Substitutions in a minibinder against a Streptomyces DUF7716 domain-containing protein

Target, the DUF7716 domain-containing protein: MTLESVLRSINEIDDELIIYVPQAGHLSLASNVELLSLASVENVDPNLRYLLEVQLAKDVIETWSEWRNGTVPTVEEMFAAISYYAEWDSYIPVES

Starting minibinder: QLRQIKRSAPVDPDGNAVFRIRNLDPSRRYRVVARVEYPDGPPEDVPPEASFEDGELTVIVRAEYVPPGARVRVRVTQVPQ

Backbone model:
Amino acid sequence: MTLESVLRSINEIDDELIIYVPQAGHLSLASNVELLSLASVENVDPNLRYLLEVQLAKDVIETWSEWRNGTVPTVEEMFAAISYYAEWDSYIPVES
Amino acid sequence: QLRQIKRSAPVDPDGNAVFRIRNLDPSRRYRVVARVEYPDGPPEDVPPEASFEDGELTVIVRAEYVPPGARVRVRVTQVPQ
Repeated sequence: MTLESVLRSINEIDDELIIYVPQAGHLSLASNVELLSLASVENVDPNLRYLLEVQLAKDVIETWSEWRNGTVPTVEEMFAAISYYAEWDSYIPVES
Repeated sequence: QLRQIKRSAPVDPDGNAVFRIRNLDPSRRYRVVARVEYPDGPPEDVPPEASFEDGELTVIVRAEYVPPGARVRVRVTQVPQ
């Protein structure tokens, strides 16, 4: 499954799962995603890296919308918000 | 072995942010950091009130630290043995 498909269906995905992406390459909407449980993280394929918990990804998207007066993000805006949070460990700020 | 957990929560009716993290190893210890984030300002570290019993970590951030429009996030780190 791709990161795009995960983001489009994020509200139907179990909060307890964790999003993993390839170690190599630039992160994109086309990136392959693995959804792993806490029990599986001790045996993760070394070619994968942690991105975010699903609960946290849902919160990042919800916070993006709440801070922008309920604007529904496009998948590209979701990706930007998720990528920012994964890199900076904070919510992407509202401009101005 | 889980090293870090990040959670966020809306405020409760009293304005407190409450986090419950279950199924942690009751033989281990955990460090908690709490942060308030604003739509258009830098984040601020705020004091958490944490308790840990029977594998459940409860974290409270009091309403006096959580203004309207802000989000509260906690990071829980398992302390090395």

All structures and binding effects described here are computed predictions, and none is an experimental measurement.

Trial 1. The substitutions p.Leu2Met + p.Tyr38Ser + p.Arg71His go into the starting design, which is the parent sequence until a variant improves on it. Binder Leu2 rests against target Leu38, and binder Tyr38 grazes target Trp67. Binder Arg71 forms salt bridges with target Asp59 and Glu66, hydrogen-bonds to Thr63 and lies against Thr63, Trp67 and Tyr91. Predicted engagement of the target wanes, and the variant is dropped. It has no reliable modelled placement. Histidine, shorter and mostly neutral, may serve the acidic helix poorly, though the other substitutions could contribute.

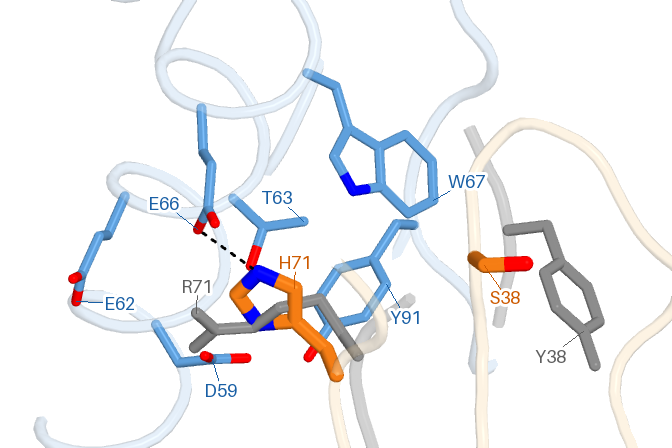
Binder p.Tyr38Ser + p.Arg71His near target Asp59, Glu66 and Trp67, with old side chains gray, new ones orange and target residues blue. Dashes in these pictures mark polar contacts in a single prediction; some don't hold up in repeat predictions, and the text doesn't count them.

Trial 2. Next comes p.Ser8Leu + p.Ala9Arg + p.Pro26Ala. Ser8, in the binder's first strand, touches and hydrogen-bonds to target Asp59, while Ala9 and Pro26 make no lasting contact. If these substitutions are made, the binder is expected to bind worse, so the parent sequence stays. The binding geometry becomes uncertain. Leucine cannot donate serine's side-chain hydrogen bond, which is one possible cause.

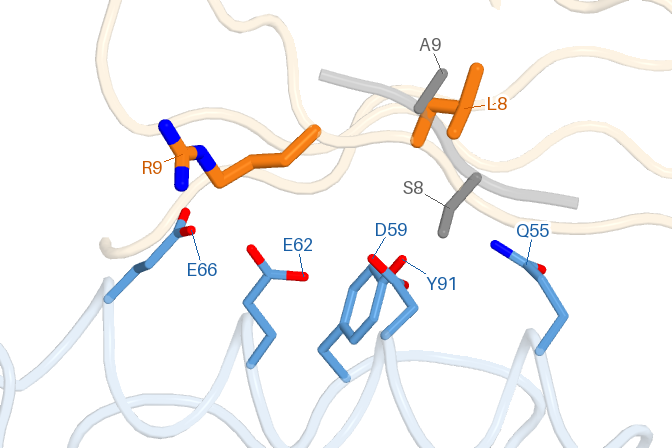
Binder p.Ser8Leu + p.Ala9Arg, overlaid on the parent's pose, near target Gln55, Asp59 and Glu62.

Trial 3. In p.Gly69Gln + p.Arg71Val, the binder exchanges a loop glycine whose backbone hydrogen-bonds to target Trp67, along with the arginine that pairs with target Asp59 and Glu66. The variant is predicted to bind less readily and is set aside. Its position on the target is unresolved. Valine cannot form salt bridges, and glutamine may disfavor a loop shape that glycine allows.

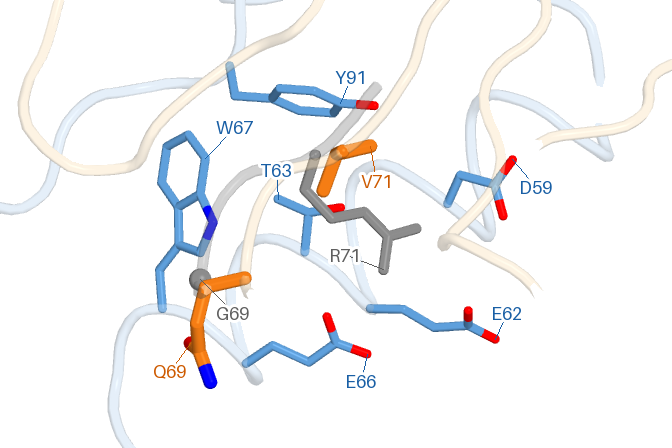
Binder p.Gly69Gln + p.Arg71Val near target Asp59, Thr63, Glu66 and Trp67.

Trial 4. The single substitution p.Arg75Phe replaces a binder strand residue that forms a salt bridge with Asp89 in a target loop. Under p.Arg75Phe, predicted affinity goes down, and arginine is kept. No dependable complex emerges. With only one change, the cost belongs to this position, probably because phenylalanine offers the carboxylate neither a positive charge nor a hydrogen bond donor.

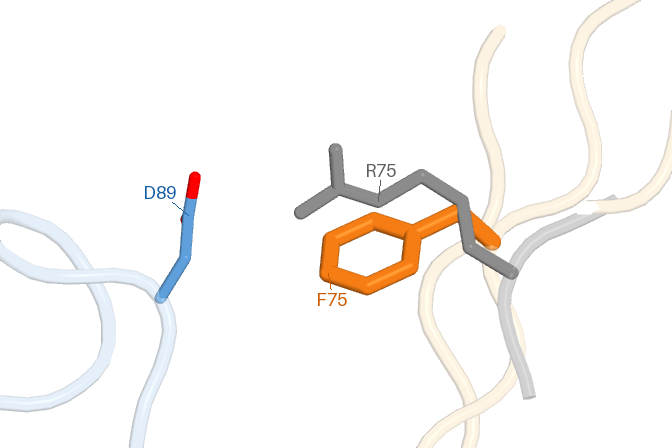
Binder p.Arg75Phe beside target Asp89.

Trial 5. The pair p.Arg3Leu + p.Ser8Leu alters binder Arg3, which has no persistent target contact, and Ser8, the partner of target Asp59. As far as predicted binding goes, the pair is detrimental and is discarded. The placement is again unreliable. Leu8 has now appeared in two weaker variants, which casts suspicion on it, although losing a positive charge could also matter against this acidic target.

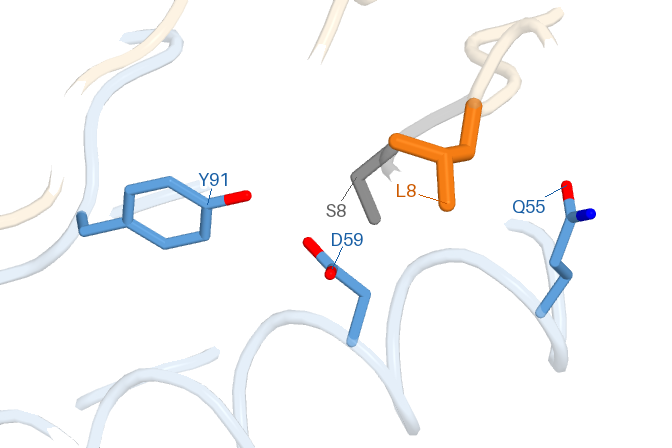
Binder p.Ser8Leu near target Gln55, Asp59 and Tyr91.

Trial 6. The substitutions are p.Glu37Phe + p.Val74Ala. Glu37, in the binder's third strand, lies against target Ser90 and Tyr91 and hydrogen-bonds to the Tyr91 backbone. Binder Val74 has no regular contact. Predicted engagement intensifies greatly, and this variant becomes the parent sequence. Phe37 gives up the hydrogen bond but still covers Ser90 and Tyr91, while Ala74 stays out of contact. Binder Arg7 now pairs with target Glu16 and touches Gln55, and binder Arg71 adds a salt bridge to target Glu62. Binder Arg73 loses its close packing against target Tyr85 and Asp89 but keeps polar bonds to both. An aromatic ring plausibly suits Tyr91 better than a carboxylate does near Asp89, yet neither substitution is tested alone.

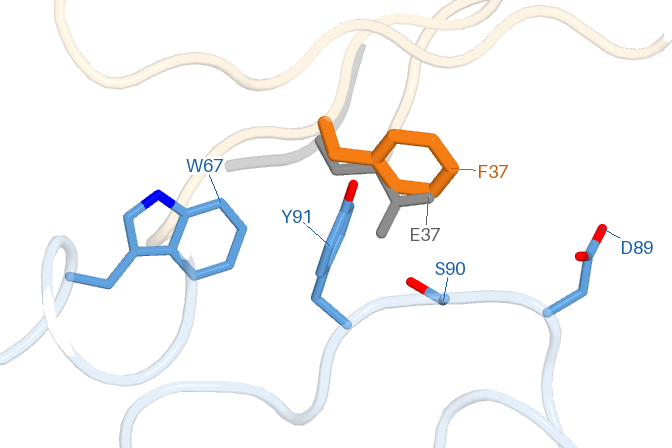
Binder p.Glu37Phe near target Asp89, Ser90 and Tyr91.

Trial 7. With p.Arg73Trp + p.Arg75His, two neighboring side chains on a binder strand change. Both arginines form salt bridges with target Asp89, and Arg73 also hydrogen-bonds to target Tyr85. If both are replaced, the binder is predicted to bind far worse, so both remain. The model finds no convincing arrangement. Loss of positive charge around Asp89 is a likely cause, and the bulk of tryptophan may add to it.

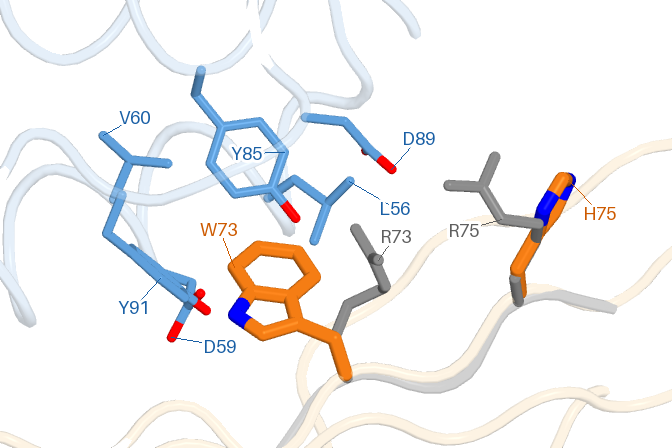
Binder p.Arg73Trp + p.Arg75His, overlaid on the parent's pose, near target Tyr85, Asp89 and Tyr91.

Trial 8. This trial makes p.Ser8Ala + p.Arg35Glu. Binder Ser8 now hydrogen-bonds to target Gln55 and Asp59, with a backbone bond to Gln55 as well, and binder Arg35 only brushes target Asp89. The variant is expected to bind much less readily and is not kept. Its contacts cannot be assigned with confidence. Alanine lacks the hydroxyl, and Glu35 may repel Asp89, so either could be responsible.

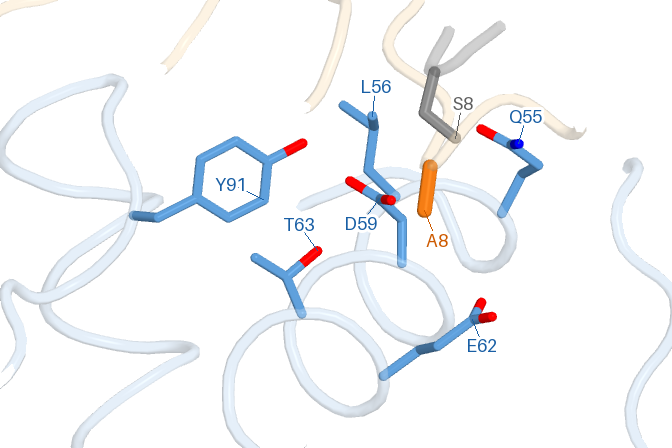
Binder p.Ser8Ala, overlaid on the parent's pose, near target Gln55, Leu56 and Asp59.

Trial 9. The combination p.Ser8Glu + p.Phe37Asn changes the binder serine at target Gln55 and Asp59 and the ring over target Ser90 and Tyr91. Under these substitutions, predicted affinity goes down sharply, and the parent sequence stands. The complex is poorly defined. Glutamate would bring a like charge next to Asp59, while asparagine offers Tyr91 much less nonpolar surface.

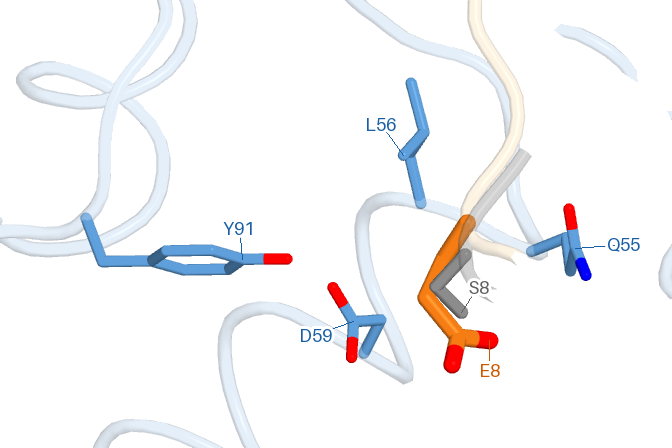
Binder p.Ser8Glu near target Gln55, Leu56 and Asp59.

Trial 10. Here p.Ser8Ile + p.Phe37Tyr + p.Arg71Phe alters the binder's contacts with target Gln55 and Asp59, with Ser90 and Tyr91, and with the acidic helix, respectively. For predicted binding, the combination is strongly detrimental and goes no further. No trustworthy placement results. Ile8 and Phe71 would both present nonpolar groups to carboxylates, so the trial says little about the milder change to Tyr37.

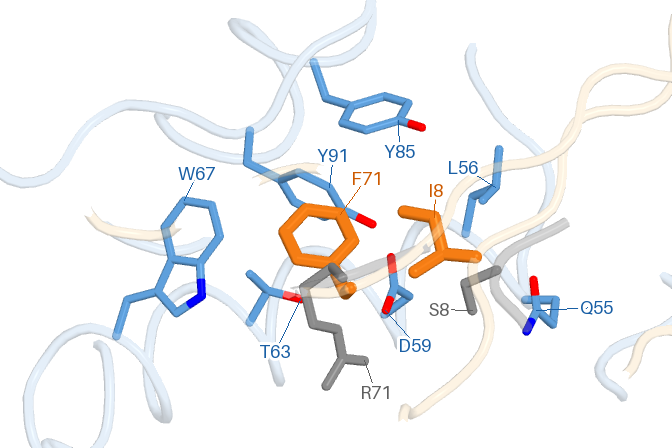
Binder p.Ser8Ile + p.Arg71Phe, overlaid on the parent's pose, near target Gln55, Asp59, Thr63 and Trp67.

Trial 11. The variant carries p.Phe37Ser + p.Arg71Lys + p.Arg75Tyr. In the parent sequence, Phe37 covers target Ser90 and Tyr91, Arg71 pairs with target Asp59, Glu62 and Glu66, and Arg75 pairs with target Asp89. Modelled engagement wanes steeply, and the variant is rejected. Ser37 touches only Tyr91. Lys71 keeps arginine's contacts except the Glu62 salt bridge, and Tyr75 touches and hydrogen-bonds to Asp89 without a charge pair. Binder Arg73 regains packing against target Tyr85. Several modest losses may add up even though the binder still docks.

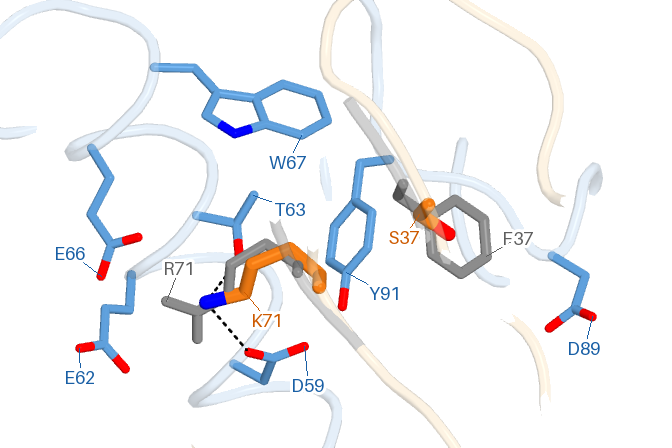
Binder p.Phe37Ser + p.Arg71Lys near target Asp59, Glu62, Glu66 and Tyr91.

Trial 12. The substitution p.Ala9Lys lengthens a side chain in the binder's first strand that makes no sustained target contact. If it is made, the binder is predicted to bind far worse, and the parent sequence is retained. The docking becomes uncertain. The contacts do not explain this, and it shows that adding positive charge does not automatically help against an acidic target.

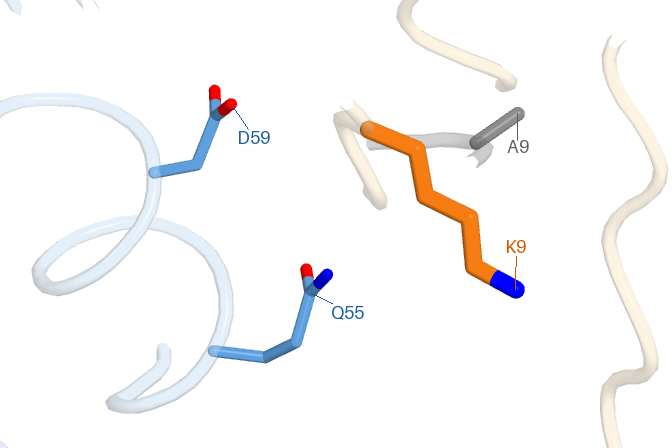
Binder p.Ala9Lys, overlaid on the parent's pose, near target Gln55 and Asp59.

Trial 13. With p.Ile5Thr, a binder strand residue that lightly touches target Glu53 gains a hydroxyl. The binder is now expected to bind less readily, so isoleucine stays. Thr5 does hydrogen-bond to Glu53. That bond may be too little compensation for the lost nonpolar surface, since water already competes well for exposed polar groups.

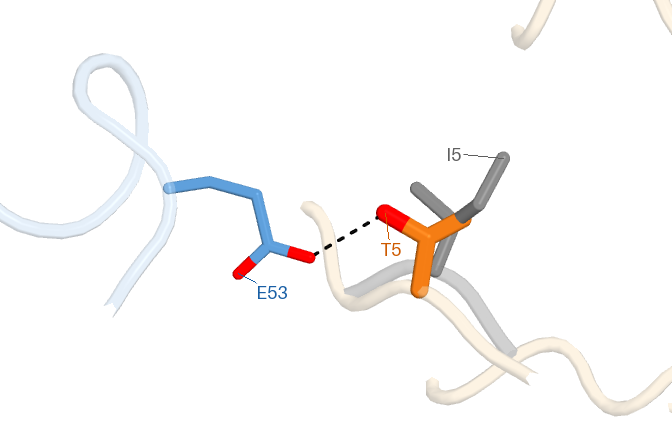
Binder p.Ile5Thr beside target Glu53.

Trial 14. The set p.Ala9Lys + p.Val11Ala + p.Pro43Gln changes binder residues that all lack steady target contacts. Under this set, predicted affinity goes up, and the variant becomes the parent sequence. Gln43, in the binder's fourth strand, hydrogen-bonds to target Ser90, Lys9 skims target Asp59, and Ala11 makes no contact. Because p.Ala9Lys alone was strongly unfavorable, the gain seems to depend on one or both companions. The Gln43 bond is a plausible contributor, but is not isolated.

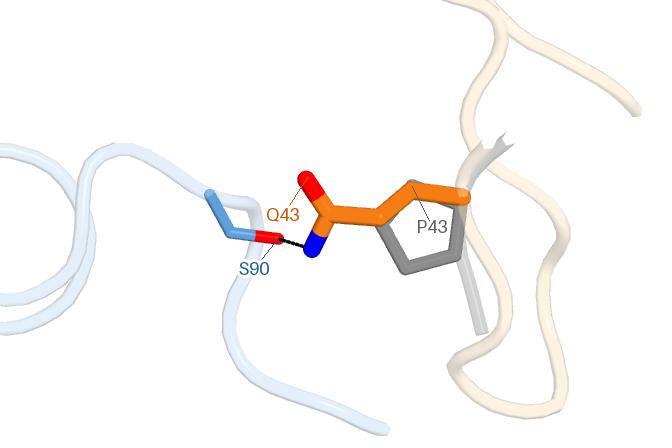
Binder p.Pro43Gln beside target Ser90.

Trial 15. The substitution p.Asp40Gly removes a binder loop side chain with no consistent target contact. As far as predicted binding goes, it is beneficial, and it joins the parent sequence. Gly40 makes no contact either, so the explanation must be indirect. Removing a negative charge may ease repulsion from the target, or glycine may relax the loop holding binder Pro39 against target Trp67.

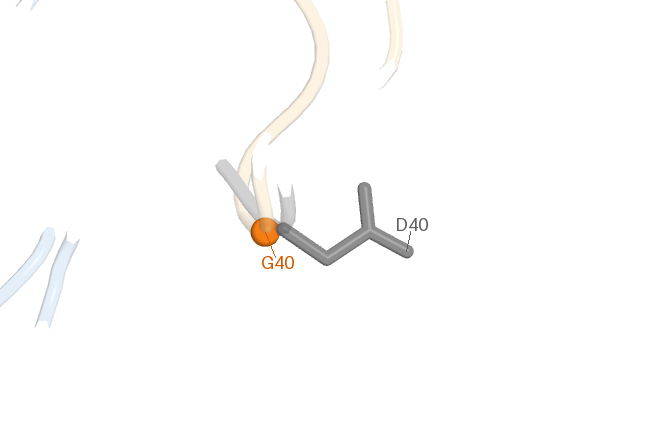
Binder p.Asp40Gly, with no target residue close enough to be drawn.

Trial 16. The substitutions are p.Ile5Thr + p.Leu57Met + p.Arg71Val. Binder Ile5 now rests on target Leu38, and binder Leu57 has no stable contact. Binder Arg71 pairs with target Asp59, Glu62 and Glu66 and hydrogen-bonds to Thr63. Predicted engagement wanes, leaving the parent sequence in place. Thr5 and Met57 make no lasting contact, and Val71 lies against target Thr63, Trp67 and Tyr91 without polar bonds. The binder shifts: its Phe37 reaches target Trp67 and its Pro39 makes a backbone bond with target Val94, but its Lys6 loses target Glu53, Leu56 and Asp89. The new contacts apparently fail to offset the lost ones.

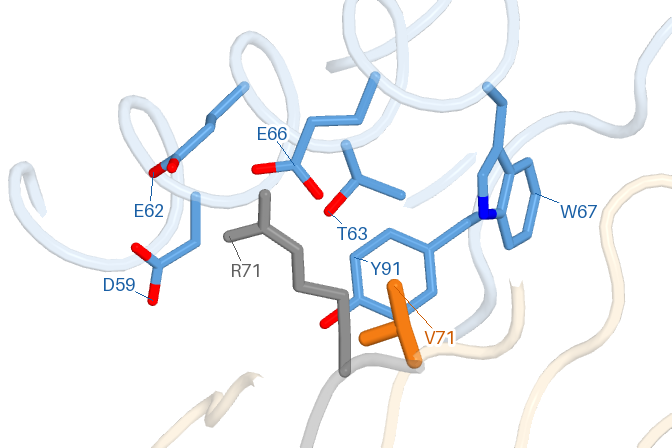
Binder p.Arg71Val near target Asp59, Glu62, Thr63, Glu66, Trp67 and Tyr91.

The best design comes from trial 15 and carries p.Ala9Lys + p.Val11Ala + p.Glu37Phe + p.Asp40Gly + p.Pro43Gln + p.Val74Ala. It is predicted to bind far better than the starting design, with a confidently modelled interface.

Final minibinder: QLRQIKRSKPADPDGNAVFRIRNLDPSRRYRVVARVFYPGGPQEDVPPEASFEDGELTVIVRAEYVPPGARVRARVTQVPQ

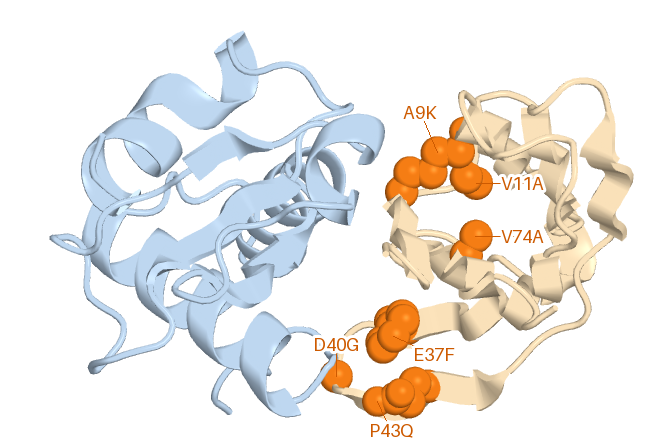
The whole final complex, with the target pale blue, the binder pale orange and side chains that differ from the start shown as orange spheres.

The predictions favor a binder that meets the target's acidic groups with well-placed positive side chains. Binder Arg71 serves target Asp59, Glu62 and Glu66, binder Lys6, Arg73 and Arg75 surround target Asp89, and binder Arg7 and Arg22 pair with target Glu16. A small hydroxyl side chain at binder position 8 appears to suit target Asp59. Every variant replacing Ser8 or Arg71 fares worse, although each also carries other substitutions.

The favored nonpolar contacts are binder Phe37 over target Ser90 and Tyr91, binder Leu2 and Ile5 against target Leu38, and binder Pro39 against target Trp67. Binder Gly69 contributes a backbone bond to Trp67, Gln43 bonds to target Ser90, and glycine is preferred to aspartate at binder position 40. The predictions argue against trading the interface arginines for neutral residues, placing acidic groups near target Asp59 or Asp89, replacing binder Ile5 with threonine, or adding Lys9 on its own.